# Reading a minibinder interface with the ribonuclease P protein

The starting design is a helical minibinder of 76 residues, modelled against the protein component of ribonuclease P from Pseudomonadota. Every structure and binding effect described here is computed, and none is measured.

Target: MPIIERLKVRSDFLRVAATRKRWATPGLVLQVAKTPDEISDDGIIRVGFTASKKVGDAVTRNRARRRLREAVRQVMPAHATPGRDFVVIARANTVRRSYSDLITDLESALQKLDVWDNMNSPASGTEAAQ

Starting design: SYAELSDRAIAYARLLYKLSKKYGDKIADKYMEELFEAIINHILDPKAGGKKLEELANKFRKWLKENYPEALAKIE

Co-folded model of the target and the binder:
């Protein structure tokens, strides 16, 4: 399962946006790019979070980013293709959308962008027996 | 087109980023923030924001021409 690191540098966000590989869902927009070869690692993904001022004030934007970060933490370690940079863009309804719907949004976006890995499921001993 | 405008805006944002690393970041960070915001808003609503994105890209090109003409020449 890949380790999640945070994208923090604005030029990385711009590089990912320039690929135009993105998928919009009701609760988020997902963007993806290959991690640059200089820092690429098959066991790592990097994830950035963005909320424009049109989402709301600073408190609202921070809440939106936090909700997206939690959804990312739940889904991407098990399913995201490694060696990729992702940016998750908040939408106006991100703060109001149910958590389960945000999870479904993220899963569908990963599948549509062909960066979903069915075989990365968490340890098989954690399902129905527990 | 939106694709061409986004590419031009991104090129100017990257140049402004390089200038902020070389000469200090306060002014370039403001221009970078405005341009990044406009790009994100255009992604979220493709039917809106194209004119604003174009205006900001042109504003930043004019600023570069007046303040760092040698840096602008390297991308043209």
């Amino acid at each position: 399962m890949p380790i999640i690191e945070r994208l923090k540098v604005r030029s990385d966000f711009l590089r990912v946006a320039a690929t135009r590989k993105r998928w919009a869902t009701p609760g988020l927009v997902l963007q993806v790019a290959k991690t640059p070869d200089e820092i690429s690692d098959d066991g790592i993904i990097r994830v950035g979070f963005t909320a424009s001022k049109k989402v709301g004030d600073a408190v609202t934007r921070n809440r939106a980013r936090r909700r997206l970060r939690e959804a990312v933490r739940q889904v991407m370690p098990a399913h995201a293709t490694p060696g990729r940079d992702f940016v998750v863009i908040a939408r106006a309804n991100t703060v109001r959308r149910s958590y389960s719907d945000l999870i479904t949004d993220l899963e569908s976006a990963l599948q549509k962008l062909d960066v979903w890995d069915n075989m990365n499921s968490p340890a098989s001993g954690t399902e129905a027996a527990q | 087109s939106y694709a061409e405008l986004s590419d031009r805006a991104i090129a100017y944002a990257r140049l402004l980023y390089k200038l902020s690393k070389k000469y200090g970041d306060k002014i370039a960070d403001k221009y970078m923030e405005e341009l990044f915001e406009a790009i994100i808003n255009h992604i979220l609503d493709p039917k809106a924001g194209g004119k604003k994105l174009e205006e900001l890209a042109n504003k930043f090109r004019k600023w570069l021409k007046e303040n760092y003409p040698e840096a602008l020449a390297k991308i043209e």

The binder's helix 2 makes most of the contacts. Its M32 and F36 cover the target helix bearing R10, F13 and L14, while D29 pairs with target R10. Binder I40, I43 and L44 reach the target's strand residues R22, T50 and I89 and its loop residue R91. Binder E37 and N41 hydrogen-bond to the target's S52–K54 stretch. From helix 1, D7, I10 and Y17 meet target R20, A18 and S11, respectively.

Each round makes substitutions in the parent, the best design so far.

## Round 1

What does Y17->N/E33->W/F36->V do across helices 1 and 2?

Result: Predicted affinity falls sharply. Binder N17 only grazes target S11, and V36 keeps target L14 but no longer reaches F13. W33 gains packing on target R10, while binder N41 loses its hydrogen bond to target S52. Shrinking two aromatic side chains plausibly leaves the target helix poorly covered.

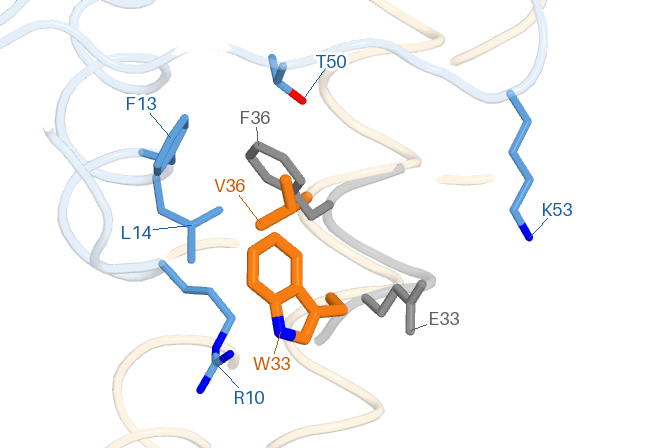
F36->V and E33->W near target R10, F13 and L14, with old side chains gray, new ones orange and target residues blue. Here and below, any dashes link polar atoms that lie close in one sampled model; some don't hold up in repeat predictions, and the text doesn't count them.

## Round 2

How does helix 2 respond to M32->D/I43->G?

Result: The predicted effect is strongly negative. Binder M32 rested on target R10 and L14, whereas D32 scarcely meets R10. G43 has no side chain to lay against target R22, and the binder shifts position. Lost nonpolar surface is a likely cause, and glycine may also loosen the helix.

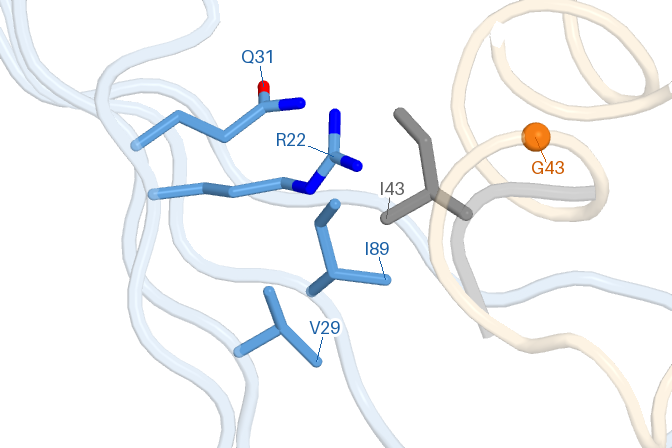
I43->G beside target R22, V29, Q31 and I89.

## Round 3

What follows from I10->M/F36->L, one substitution in each of the first two helices?

Result: The pair is predicted to be neutral, so the parent stays. Binder M10 keeps target A18 and adds R20. L36 holds both target F13 and L14, as phenylalanine did. Position 36 apparently needs no ring, provided that a nonpolar side chain covers both residues.

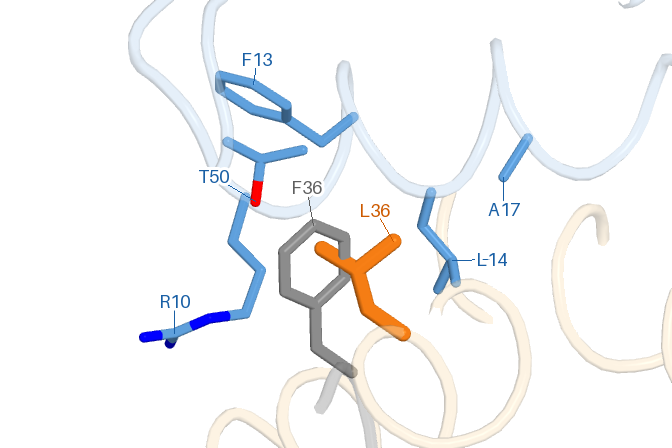
F36->L facing target F13 and L14.

## Round 4

What happens with A13->R/R14->V in helix 1, together with E37->H in helix 2?

Result: Predicted affinity drops steeply, and no reliable binding arrangement emerges. In the parent, binder A13 and R14 brush target L14, and E37 hydrogen-bonds to the backbone of target K53. Arginine may crowd position 13, and histidine removes a negative charge beside two target lysines, but these effects cannot be separated.

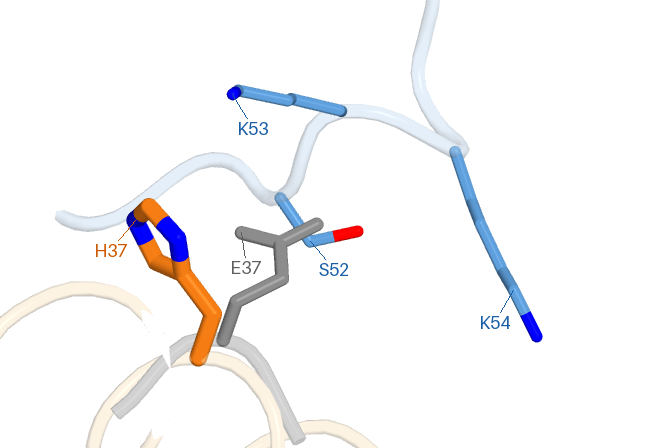
E37->H laid onto the parent's pose, near target S52, K53 and K54.

## Round 5

How does Y17->W/L44->P fare, in helices 1 and 2?

Result: It is predicted to be severely deleterious, leaving the binder's placement uncertain. Binder Y17 had rested on target S11, and L44 on target I89 and R91. Proline could distort the backbone at 44, though the bulkier tryptophan may share the blame.

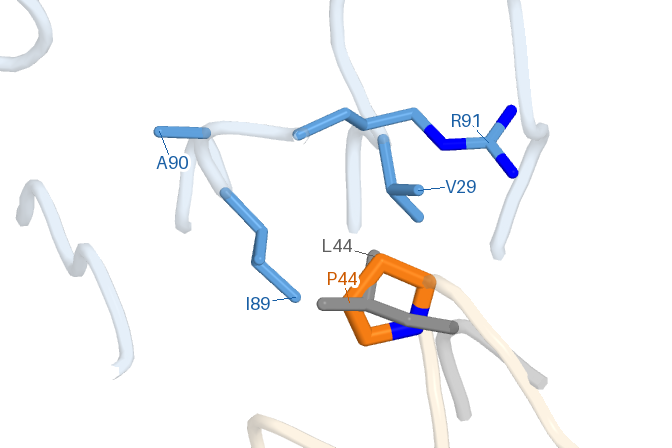
L44->P near target V29, I89, A90 and R91.

## Round 6

What about I10->V/L44->E, which shortens a helix 1 side chain and adds a charge to helix 2?

Result: Predicted affinity holds about level, and the parent is retained. Binder V10 still meets target A18. E44 keeps leucine's packing on target I89 and R91, adding a salt bridge and a backbone hydrogen bond to R91. Meanwhile binder I40 loses target T50. The cost of stripping water from charged groups may offset the new bonds.

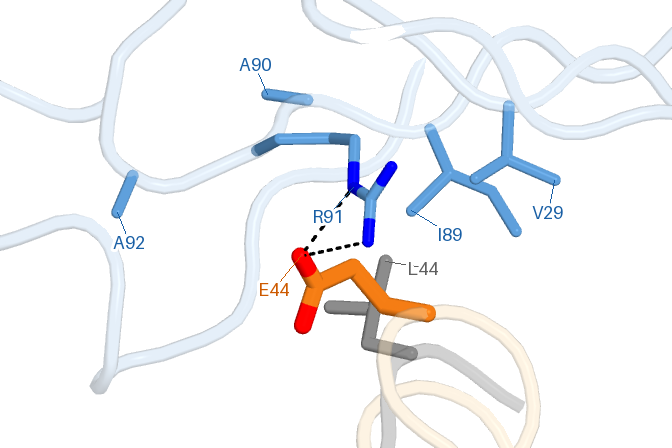
L44->E beside target I89 and R91.

## Round 7

What comes of A3->V/A13->E in helix 1, with I39->A in helix 2?

Result: The predicted effect is heavily negative, with no dependable pose. All three positions had only marginal contacts, binder A3 with target R20 and the other two with target L14, so lost contacts explain little. Glutamate may fit badly beside that leucine, or A39 may weaken the binder's own packing.

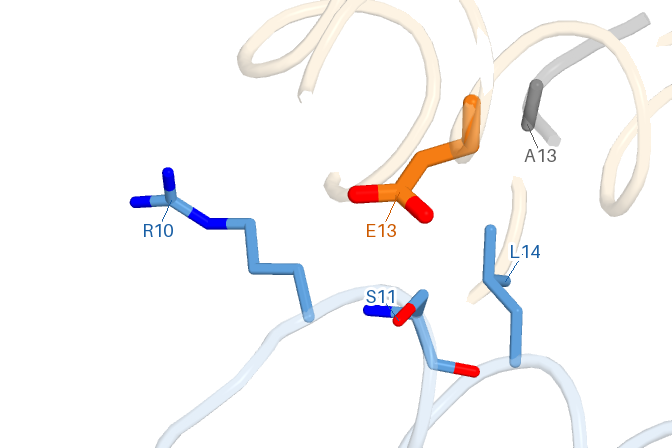
A13->E near target R10, S11 and L14.

## Round 8

Does H42->F/L56->K, in helices 2 and 3, change anything?

Result: Predicted affinity rises substantially, and this variant becomes the parent. Neither position contacts the target consistently, before or after. Elsewhere, binder E33 gains a salt bridge to target R10, Y17 gains target L14 and K21 gains target S11, while M32 loosens from R10. The pair may adjust how the helices sit together, but neither substitution can be credited alone.

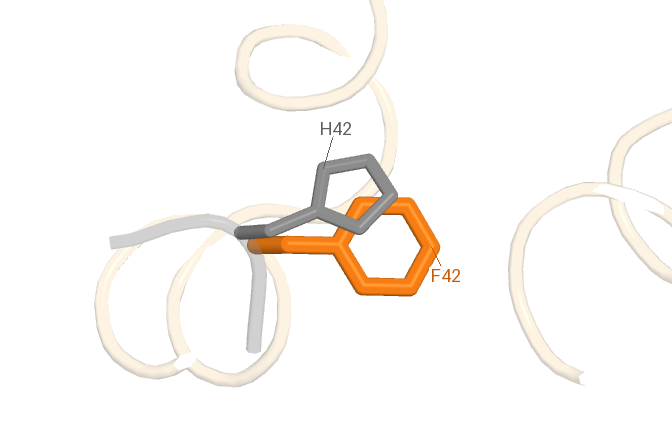
H42->F, with no target residue close enough to be drawn.

## Round 9

How does this parent take Y17->Q/E37->L/L44->F, across helices 1 and 2?

Result: The combination is predicted to be highly deleterious, and its pose is unresolved. Binder Y17 had covered target S11, L14 and R15, and L44 had sat on target I89. Leucine cannot make E37's side-chain hydrogen bond to target K53, and a rigid ring at 44 may be awkward against the target strand.

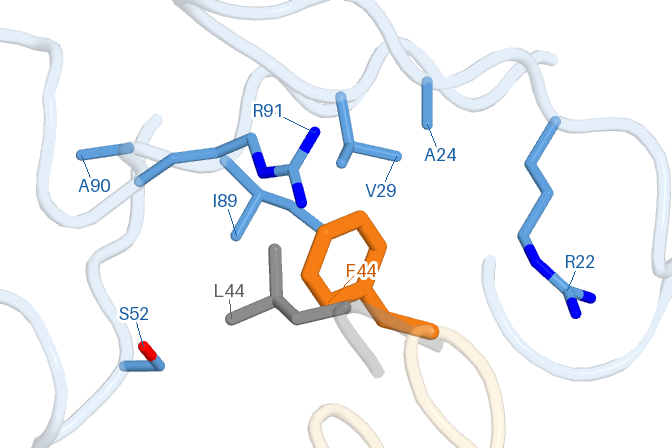
L44->F near target V29, I89 and R91.

## Round 10

What is the effect of E33->Y/E37->M/I43->T, all in helix 2?

Result: Predicted affinity falls a long way. Binder Y33 gives up the salt bridge to target R10. M37 touches target S52 but loses K53 and its hydrogen bond. T43 only skims target R22, V29 and Q31, where isoleucine lay against R22. Losing two acids opposite a basic surface, along with nonpolar bulk, probably adds up.

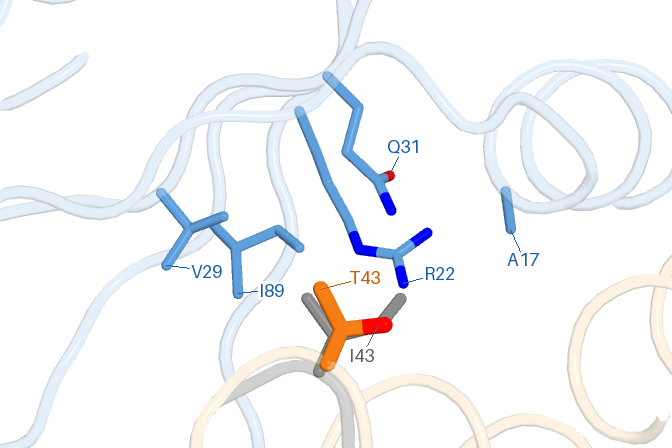
I43->T facing target R22, V29 and Q31.

## Round 11

Where does M32->P/F36->M, on neighbouring turns of helix 2, lead?

Result: The predicted effect is markedly negative, and no trustworthy complex appears. Binder M32 lightly touched target R10 and L14, while F36 covered F13 and L14. Since leucine was tolerated at 36, the stronger suspect is proline, which lacks the amide hydrogen that a helix needs.

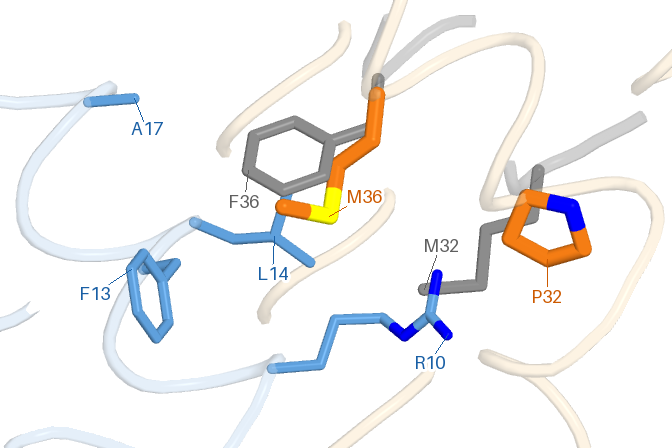
F36->M and M32->P near target R10, F13 and L14.

## Round 12

What do helices 1 and 2 make of I10->P/E37->G/N41->P?

Result: Predicted affinity plunges, and the binder has no convincing placement. Binder I10 had met target A18 and R20, while E37 and N41 hydrogen-bonded to target K53 and S52. All three side chains give way to poor helix formers, so the fold itself may suffer.

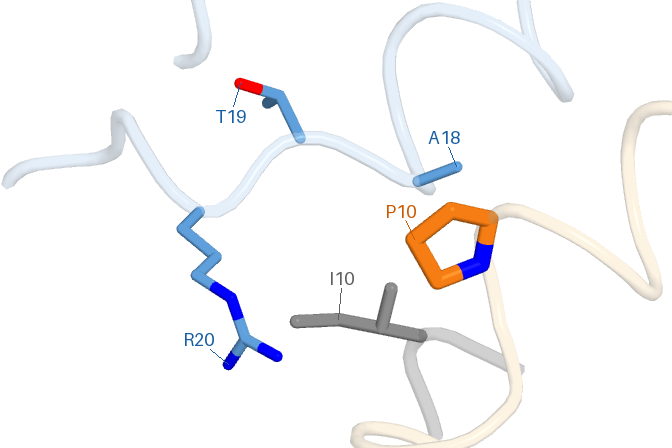
I10->P laid onto the parent's pose, near target A18, T19 and R20.

## Round 13

How does E33->V/N41->D, which moves a negative charge along helix 2, compare?

Result: It is predicted to be neutral and is not carried forward. Binder D41 preserves asparagine's hydrogen bond to target S52 and its packing on K54. V33 forfeits the salt bridge to target R10, and binder E37 loses its hydrogen bond to target K53. Neither bond seems indispensable, although the new acid near K54 might compensate.

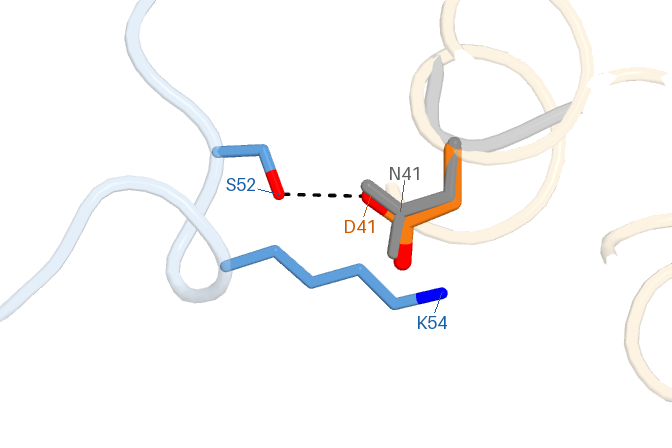
N41->D beside target S52 and K54.

## Round 14

What happens when helices 1 and 2 receive A13->W/I43->E?

Result: The predicted effect is very negative, and the pose becomes uncertain. Binder A13 sat against target A17 and A18, where tryptophan probably lacks room. Glutamate might seem suited to target R22, but isoleucine's packing there may matter more than charge pairing. Either substitution could be responsible.

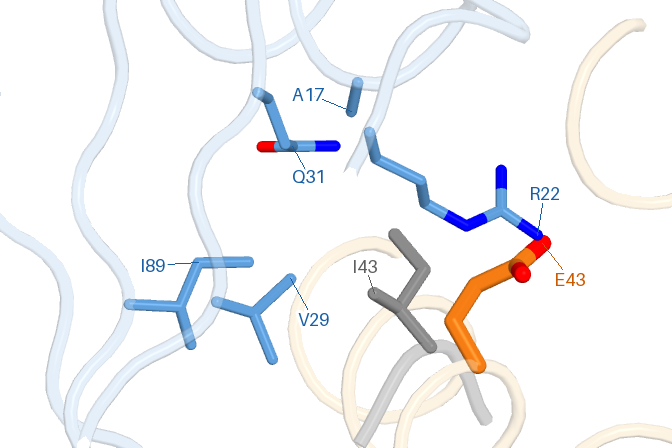
I43->E laid onto the parent's pose, near target R22, V29, Q31 and I89.

## Round 15

What does L16->E/Y17->R in helix 1 do alongside L44->T in helix 2?

Result: Predicted affinity is essentially unchanged, so the parent stands. Binder E16 loses leucine's contact with target L14, and R17 keeps only S11 of tyrosine's three partners. T44 retains target I89 and the backbone hydrogen bond to R91, adding packing on V29 and a hydrogen bond to K54. Gains at 44 may balance the losses on helix 1.

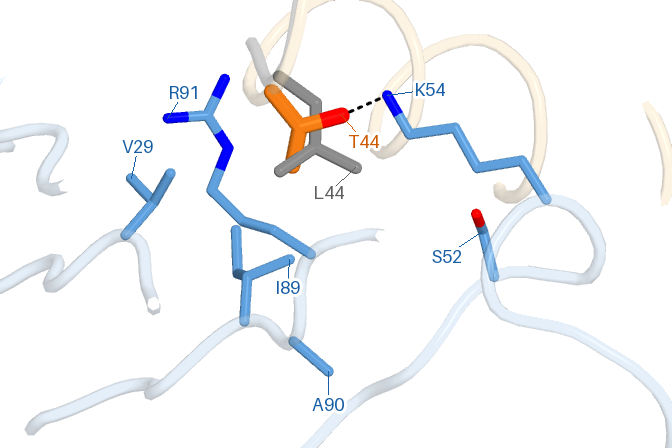
L44->T among target V29, K54, I89 and R91.

## Round 16

What follows from G50->A/F60->Y in helix 3, with A71->D in helix 4?

Result: The set is predicted to be beneficial and is carried forward. None of these positions has a stable target contact in either design. Helix 1 changes partners: binder I10 trades target R20 for A17, A13 moves from target A17 and A18 to L14, and binder R14 also meets L14. Alanine may steady helix 3, but the contacts do not explain the gain.

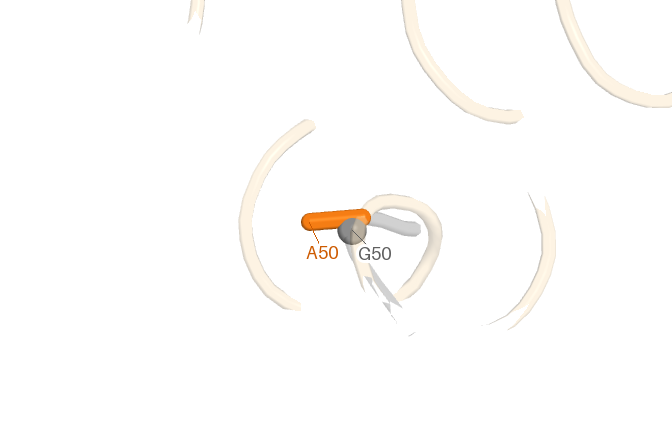
G50->A, with no target residue near enough to be drawn.

## The design and its target

The best design carries H42->F/L56->K from round 8 and G50->A/F60->Y/A71->D from round 16. Its predicted affinity is far above the starting design's, and its interface is modelled with confidence.

Final design: SYAELSDRAIAYARLLYKLSKKYGDKIADKYMEELFEAIINFILDPKAGAKKLEEKANKYRKWLKENYPEDLAKIE

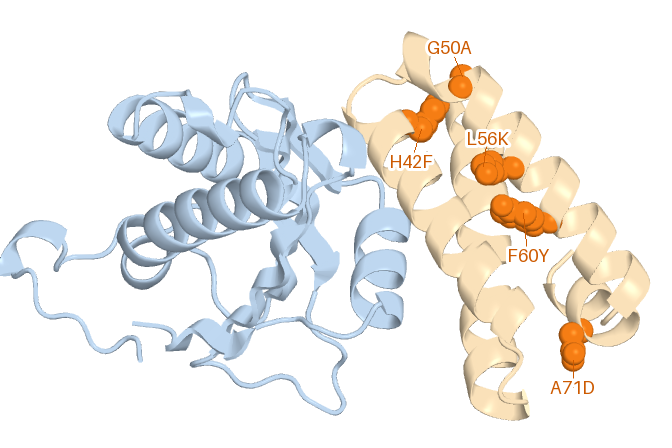
The whole final complex, with the target pale blue, the binder pale orange and side chains that differ from the start as orange spheres.

The predictions favor a nonpolar face on helix 2: phenylalanine or leucine at 36 over target F13 and L14, methionine at 32 by target R10, and isoleucines at 40 and 43 against target I89 and R22. Around it they favor polar partners for the basic target: D7 for target R20, E37 for target K53, and asparagine or aspartate at 41 for target S52. Binder E33's salt bridge appears optional.

Binder position 44 accommodates leucine, glutamate or threonine, and position 10 takes isoleucine, valine or methionine. Position 17 accepts tyrosine or arginine near target S11, while 13 seems best kept small.

The predictions argue against prolines or glycines in the contact helices, larger residues at 13, and replacing M32, E37 or I43, though each was tried only alongside other substitutions. They also favor attention to the supporting fold, since every retained substitution lies at a position without steady target contact.